Q: The target is a phage tail assembly protein, with this sequence: MESLLDSMTITLSRPFIIKGESCDTITIREPKLRDRIMFSNDKSGLEERTATMLARLANLEREDLYALPACDYDQIEAAFNELVKHPKDRHQI
The starting binder is a nanobody: QVQLQESGGGLVQPGGSLRLSCAASGSISSYRTMGWYRQPPGKQREWVATITSYGRTYYADSVKGRFAISRDNAKNTVYLQMNDLKPEDTAVYYCNAGMFFDNSWGQGTQVTVSS

Predicted starting complex, target first:
């Protein structure tokens, strides 16, 4: 009965075309040690390397995230923050 | 590195209101998200509300319309305004601050809703 959130799907404020397909949602996977290491080694500005990391977790290009409305991007970042918590503290937002 | 301290809990009758505060020892403007969680007696800790660095708010369905999260960056404080309280809201309330791969928890403040 217990549910482990090892990914999180967010509903976009409106359908968005990504790689030629209409998408209503974006799913990000939980970050792993490799993601932390890659983020630490990225010397880009904070917002750029954040977008790079979130795109990787979503299996998207950074440019796909750049095209999202800010409210949808902000929700993706909030979902990421849940996924870095201990699994028992995670919740779908 | 940021230390969080909750306050404002207490005993209140059903239908009443409380405002919780979460004071941070450092600047909260550097954190990407802050939020409130609660642990009811004998249950797992559950999410209540989140506020992002840009001020967007998200709420658990069970509290939407009754609770409001806010932040005051100048005071390094996050608030949870709780209205129309119900016995089911009885819990220890915890503040959380998130910064990428790090997050910090406060020690909690007890809220008891009892007639």
């Amino acid at each position: 009965m217990e549910s482990l959130l090892d990914s999180m799907t967010i509903t976009l404020s409106r359908p968005f075309i990504i790689k030629g397909e209409s998408c209503d949602t974006i799913t990000i996977r939980e970050p792993k040690l490799r993601d932390r290491i890659m983020f630490s080694n990225d010397k880009s500005g904070l917002e750029e390397r954040t977008a790079t990391m979130l795109a990787r977790l979503a299996n998207l290009e950074r440019e796909d995230l750049y095209a999202l409305p800010a409210c949808d991007y902000d929700q993706i970042e909030a979902a990421f923050n849940e996924l870095v918590k201990h699994p028992k503290d995670r919740h779908q937002i | 590195q940021v230390q969080l301290q909750e306050s404002g809990g207490g005993l209140v009758q059903p239908g009443g209101s409380l405002r919780l505060s979460c004071a941070a020892s450092g600047s909260i403007s550097s954190y990407r998200t802050m939020g409130w969680y609660r642990q009811p007696p004998g249950k797992q800790r559950e999410w209540v509300a989140t506020i992002t660095s840009y001020g967007r708010t998200y709420y658990a369905d069970s509290v939407k319309g009754r609770f409001a999260i806010s932040r005051d960056n100048a005071k390094n404080t996050v608030y949870l305004q709780m209205n129309d309280l119900k016995p089911e809201d009885t819990a220890v309330y915890y503040c959380n601050a998130g910064m990428f791969f790090d997050n910090s928890w406060g020690q909690g403040t007890q809220v008891t809703v009892s007639s």
Where do they meet?

A: On a largely helical surface of the target, with a hydrophobic patch around F39, M53 and F80, a polar stretch including D74, E77, N81 and E82, and a tail carrying D89, H91 and I93. Structures and outcomes here are all computed, not measured in an assay. Numbering runs sequentially along each chain, without an antibody scheme.

Q: Each trial mutates the binder and is compared with the running best, initially the starting design. What does F100R in CDR3 do?

A: It is predicted to bind more weakly. Phenylalanine lies against target F39, L46 and T50, while arginine reaches only F39 and L46. A charged tip probably suits this mostly nonpolar surface less than a ring does.

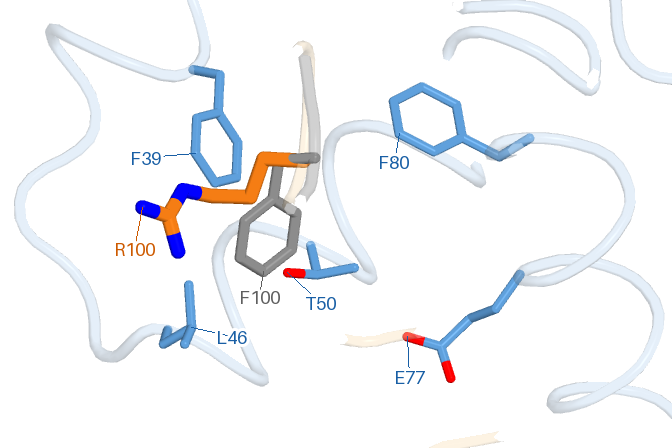
F100R beside target F39, L46 and T50, with the old side chain gray, the new one orange and target residues blue. Only one of the repeated predictions is pictured each time, with dashes for its possible hydrogen bonds; the text counts only contacts that most of the models share.

Q: And G98N, in the same loop?

A: It comes out ahead in the prediction and becomes the running best. Glycine only grazes target N81, whereas asparagine rests against it and hydrogen-bonds to its backbone, plausibly filling unused space. Binder Y37 also shifts from target E82 toward D89.

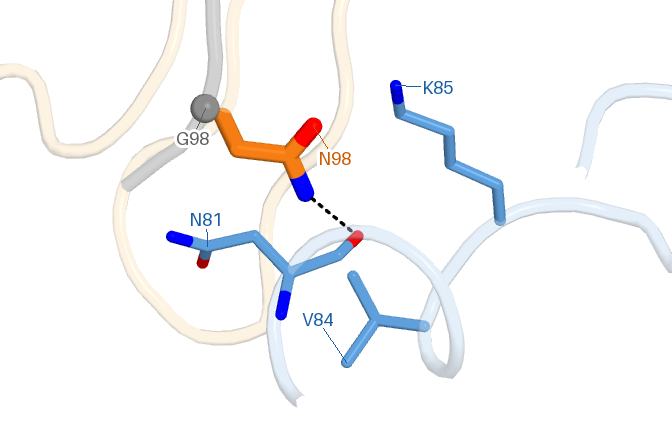
G98N with target N81, V84 and K85.

Q: What about T33Y+N98L, in CDR1 and CDR3?

A: The pair is a poorer predicted binder. Tyrosine keeps threonine's contact with target N81 but loses A78. Leucine gains target V84 and K85 but cannot make asparagine's hydrogen bond. Either mutation could be responsible.

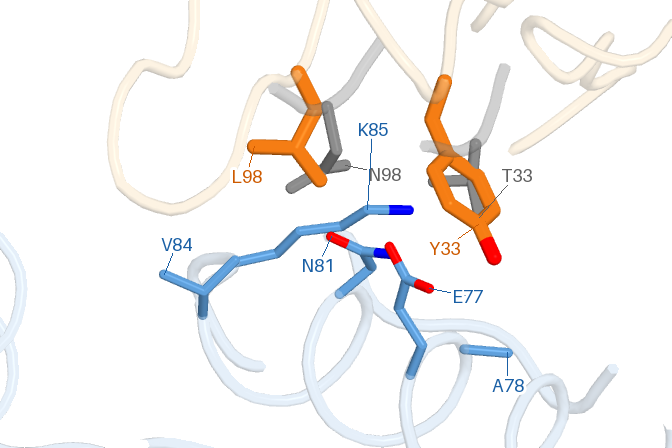
T33Y+N98L with target A78, N81, V84 and K85.

Q: How does M99F in CDR3 fare?

A: Predicted binding is about the same, so M99 stays. Neither side chain touches the target consistently, which may explain the indifference.

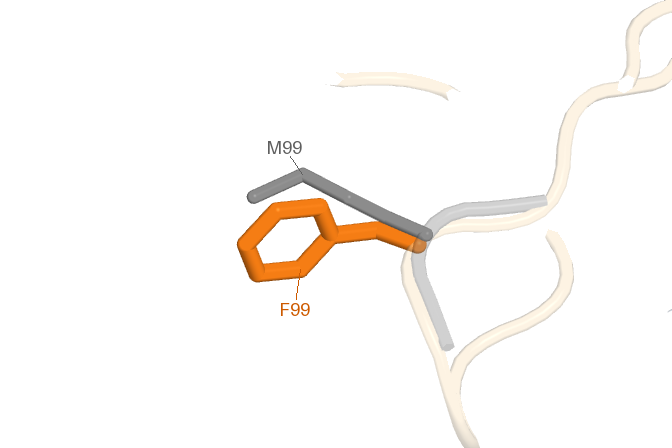
M99F, with no target residue close enough to be drawn.

Q: Next is R56H+F100V, in CDR2 and CDR3.

A: That is less likely to bind, by the model. Histidine hydrogen-bonds to target D74, which arginine only brushes, but valine gives up target L46 and T50 while gaining F80. The shorter reach at 100 may be the cost, though it is not isolated.

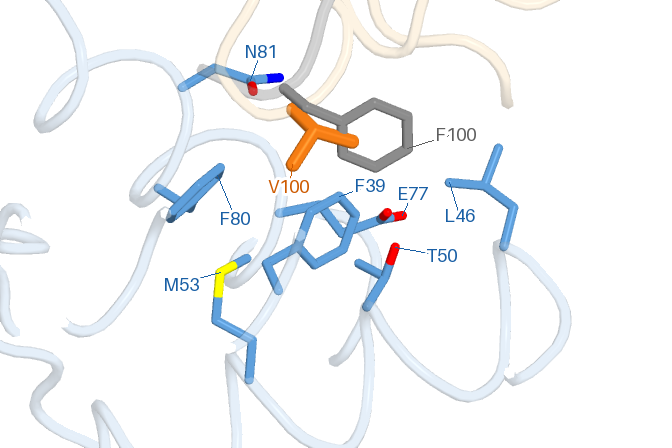
F100V with target F39, L46, T50 and F80.

Q: And T50D+Y58F, both in CDR2?

A: The predicted effect is negative. Aspartate keeps threonine's hydrogen bond to target H91 but brings a negative charge near target E82, a possible source of repulsion. The ring at 58, without its hydroxyl, moves from target I93 to A78.

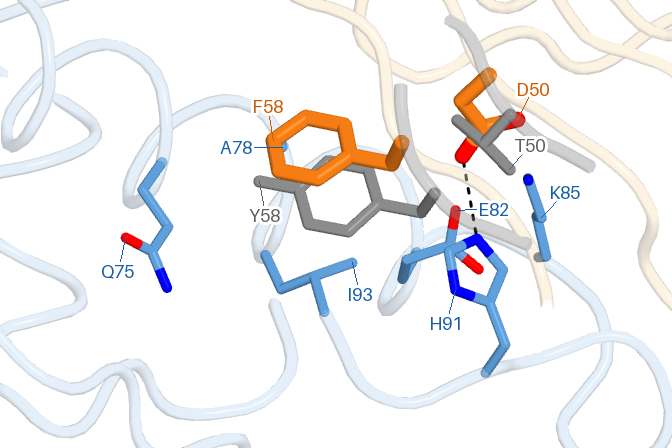
T50D+Y58F with target A78, E82, H91 and I93.

Q: What happens with Y54L+R56N, also in CDR2?

A: It comes out behind in the prediction. Leucine adds target A70 to tyrosine's contact with D74, and asparagine gains a hydrogen bond to D74. Binder Y37 loses its bond to the target D89 backbone but regains E82, so the contacts give no clear explanation.

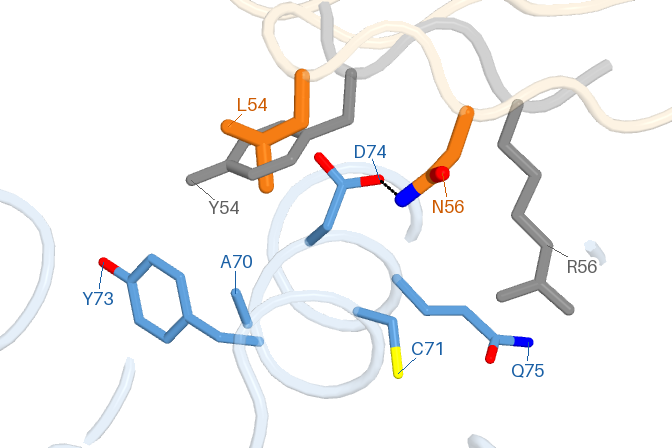
Y54L+R56N with target A70, C71, D74 and Q75.

Q: How about R56K+Y58R?

A: This variant is predicted to bind more weakly. Lysine loses arginine's faint contacts, while the new arginine at 58 still meets target I93. Hydrogen bonds from binder T52 to target D74 and binder N98 to target N81 disappear, suggesting that the wider fit is disturbed.

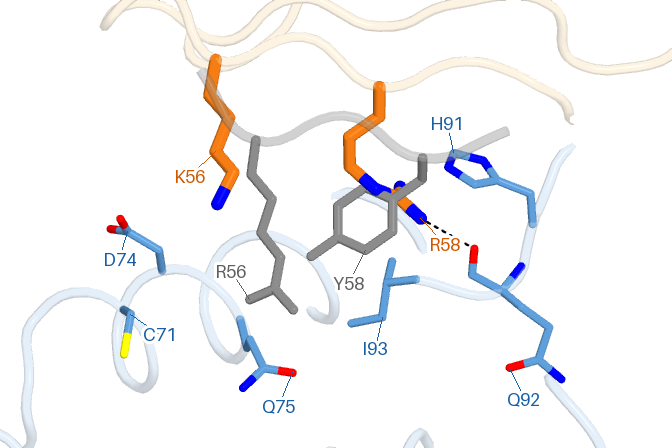
R56K+Y58R with target D74, Q75, H91 and I93.

Q: And T33I+F101W, in CDR1 and CDR3?

A: It is a far poorer predicted binder. Isoleucine keeps threonine's contacts, and tryptophan adds target V84 to phenylalanine's pocket of P31, D35, R36, F39, M53 and F80. However, binder N98 loses its bond to the target backbone, and binder D102 its salt bridge to target R36. The larger ring may displace CDR3, though T33I could contribute.

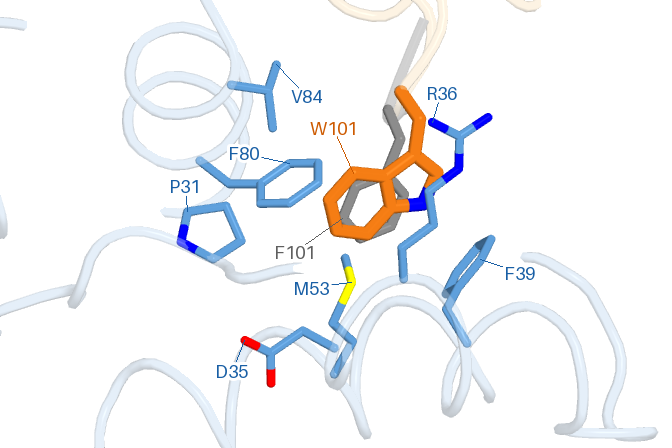
F101W among target P31, R36, F39, M53, F80 and V84.

Q: What does Y54D do?

A: It falls far behind in the prediction. Tyrosine rests against target D74, and aspartate puts a like charge there. Repulsion is the likely cause, and binder T52 loses its hydrogen bond to D74 as well.

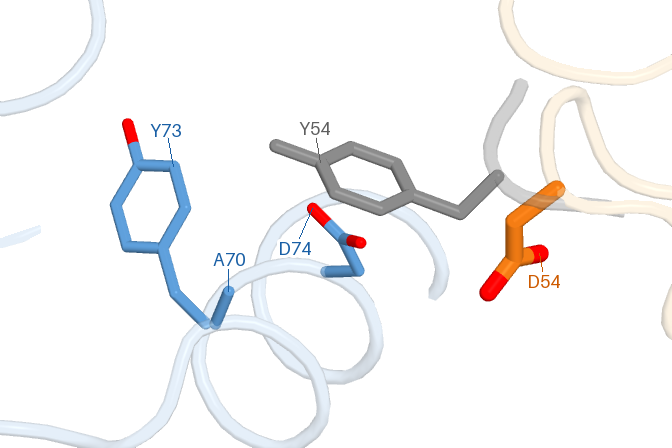
Y54D with target A70, Y73 and D74.

Q: What of T52F+N96K, in CDR2 and CDR3?

A: It is much less likely to bind, by the model. Phenylalanine cannot make threonine's hydrogen bond to target D74, and lysine puts a positive charge where asparagine grazes target K85. The variant cannot be placed reliably, so both explanations are conjecture.

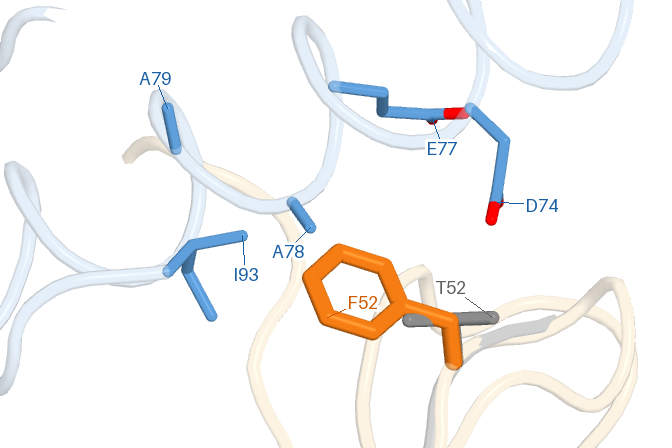
T52F, laid onto the earlier design's pose, with target D74, E77 and A78.

Q: And Y54Q+F101H?

A: The predicted effect is strongly negative. Glutamine replaces the ring against target D74, and histidine makes the side chain facing target F39, M53 and F80 smaller and more polar. That could weaken a hydrophobic anchor, but the binding geometry is too uncertain to say.

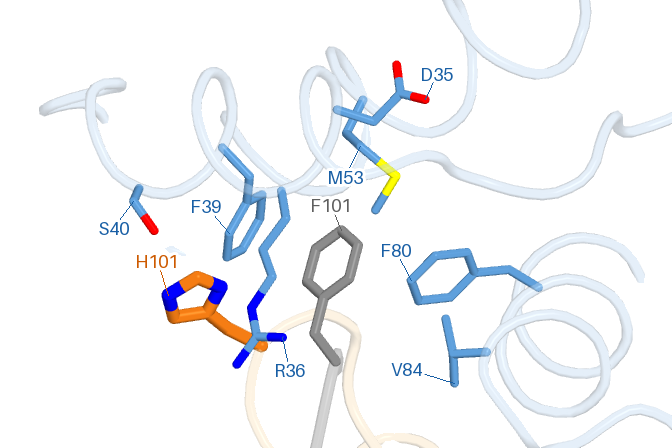
F101H with target R36, F39, M53 and F80.

Q: How does T33Y+S53R, in CDR1 and CDR2, turn out?

A: It is predicted to bind more tightly and becomes the running best, keeping N98. Tyrosine retains target A78 and N81, reaches K85 and hydrogen-bonds to E82. Serine only skims target D74 and E77, whereas arginine forms salt bridges with E47 and E77. Both look suited to this acidic surface, though the trial cannot divide the credit.

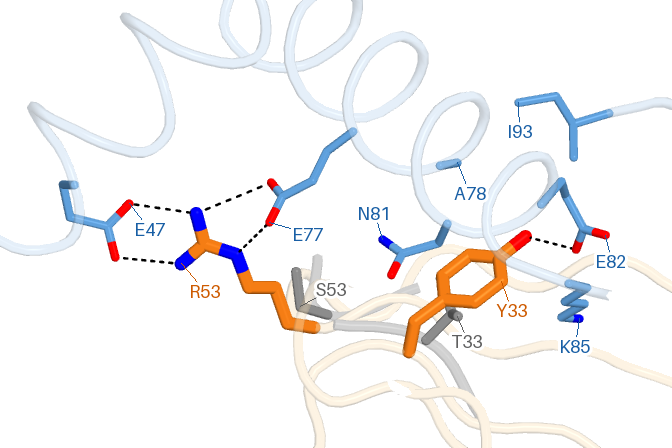
T33Y+S53R with target E47, E77, N81, E82 and K85.

Q: From there, what does Y33H do?

A: It comes out level in the prediction, so tyrosine stays. Histidine loses target K85 but preserves contact with A78 and N81 and the hydrogen bond to E82. A smaller polar ring apparently suffices.

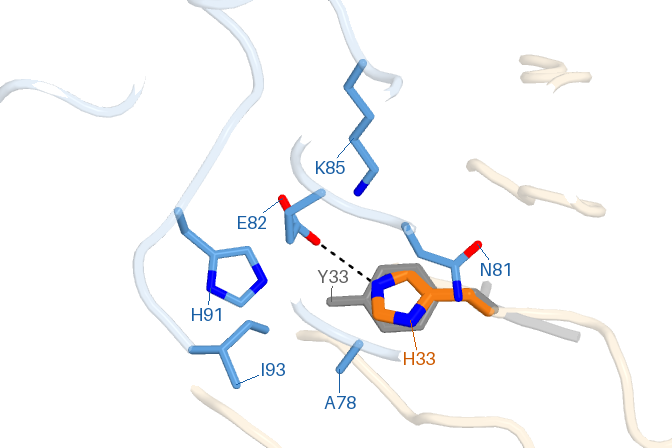
Y33H with target A78, N81, E82 and K85.

Q: And Y33T?

A: It is a poorer predicted binder. Threonine touches only target N81, losing A78, K85 and the bond to E82, and binder N98 loses its hydrogen bonds to N81. Since R53 remains, this shows that tyrosine itself contributes in this background.

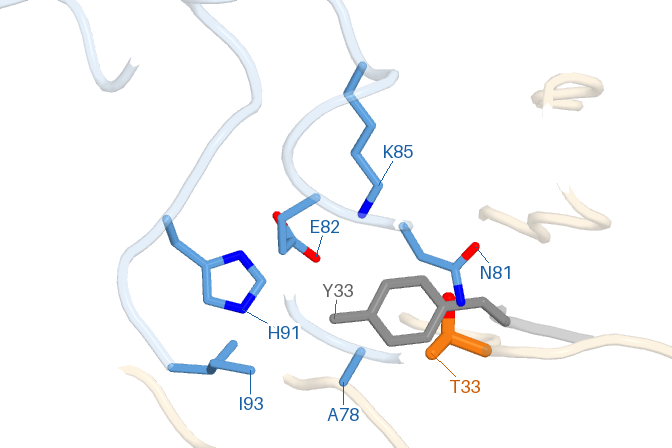
Y33T with target A78, N81, E82 and K85.

Q: What about Y33F?

A: It is predicted to bind far more weakly. Without the hydroxyl, the ring loses target E82 and K85 and meets E77, while binder R53 loses its salt bridge to E77. Threonine also lacks the E82 bond yet costs less, so a bulky nonpolar ring may additionally disturb its neighbors.

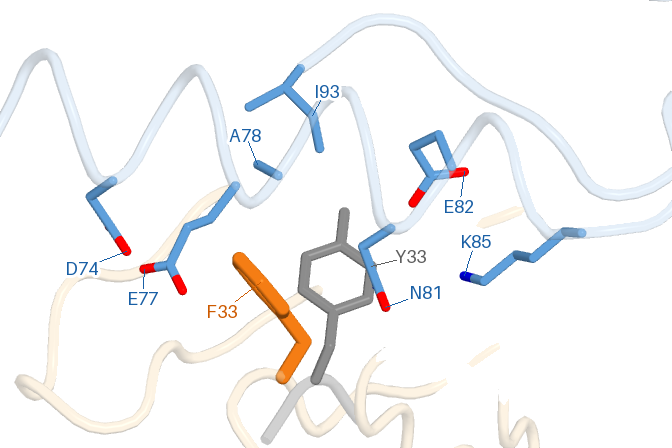
Y33F with target E77, A78, N81 and E82.

Q: What happens with Y54L+N98L?

A: It is a better predicted binder and becomes the running best. L54 adds target A70 and a backbone hydrogen bond to D74. L98 trades asparagine's bonds to target N81 for contact with V84 and K85, probably through nonpolar packing. Each leucine appeared earlier in a losing pair, so their value may depend on the surrounding residues, and neither is tested alone.

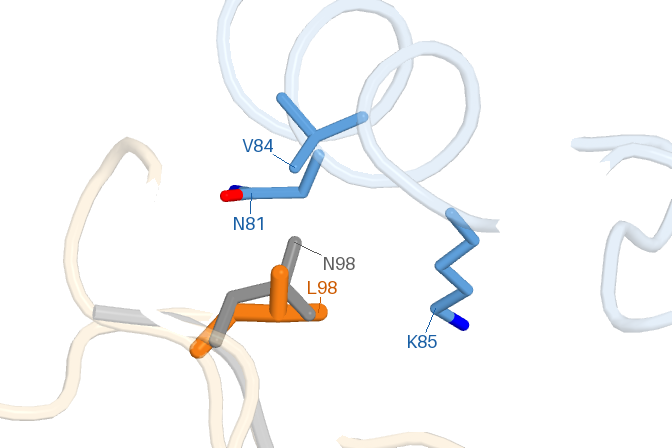
N98L with target N81, V84 and K85.

Q: And F100W+F101W?

A: It comes out behind in the prediction. W100 loses target L46 but gains E77, F80 and N81, while W101 keeps phenylalanine's contacts and adds D35. The contacts do not explain the drop, though the larger rings may fit less comfortably.

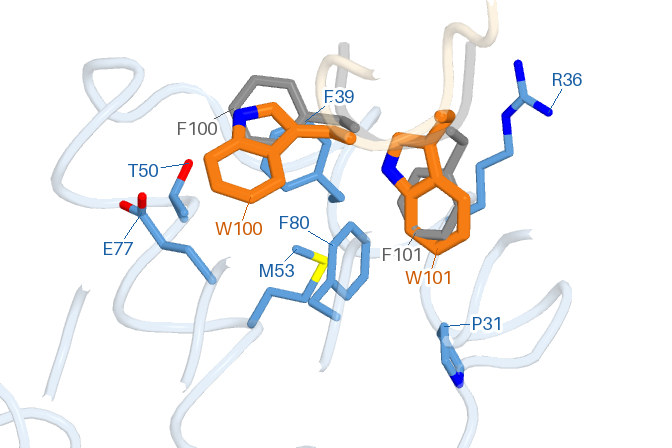
F100W+F101W with target R36, F39, T50, M53 and F80.

Q: What does Y33S+R53S do?

A: The model finds it far less likely to bind. S33 touches only target N81, losing tyrosine's bond to E82, and S53 loses the salt bridge to target E77 with nothing steady in its place. Binder L54 also loses its backbone bond to target D74. Both serines are probably too short to reach the acids.

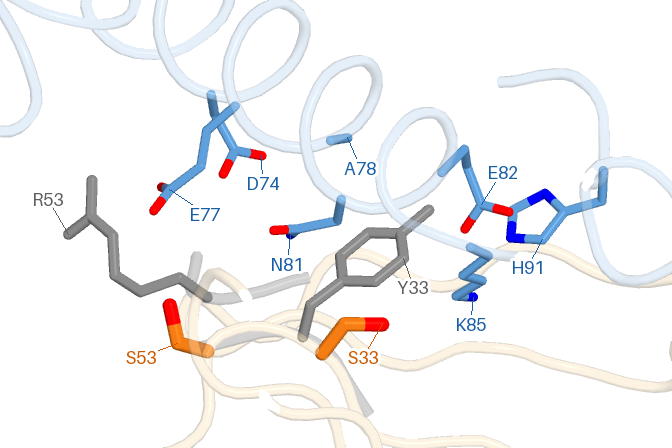
Y33S+R53S with target E77, A78, N81 and E82.

Q: Which design is best overall?

A: The one carrying T33Y+S53R+Y54L+G98L, which is predicted to bind far more tightly than the start, with a confidently modelled interface. Its sequence is: QVQLQESGGGLVQPGGSLRLSCAASGSISSYRYMGWYRQPPGKQREWVATITRLGRTYYADSVKGRFAISRDNAKNTVYLQMNDLKPEDTAVYYCNALMFFDNSWGQGTQVTVSS

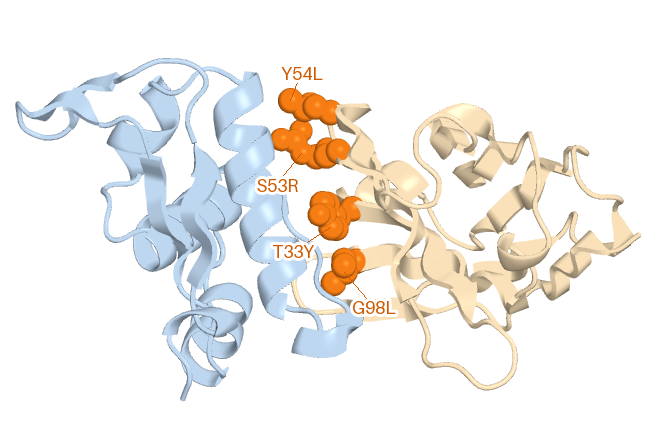
The whole final complex, with the target pale blue, the binder pale orange and side chains that differ from the start as orange spheres.

Q: What does this target want from a binder?

A: The predictions favor phenylalanines at binder 100 and 101, covering the target's hydrophobic patch around F39, L46, M53 and F80. Every variant replacing them falls behind, although most carry a second mutation.

Along the target's acidic stretch, they favor a polar ring, tyrosine or histidine, at binder 33 to reach E82. The best design also sets binder R53 against E77, binder R32 against E47 and E77, and binder T52 against D74. Leucines at binder 54 and 98 work as a pair in this background, meeting target A70 and D74, and V84 and K85, respectively. Binder Y37, R45 and W105 hold the target's tail at D89, while binder W47, T50 and Y58 gather around target H91.

The predictions disfavor phenylalanine or a short side chain at binder 33, arginine at 100, and negative charge beside the target's acids, most clearly at binder 54. They also caution against bulk for its own sake, since the tryptophan variants add contacts yet are predicted to bind more weakly.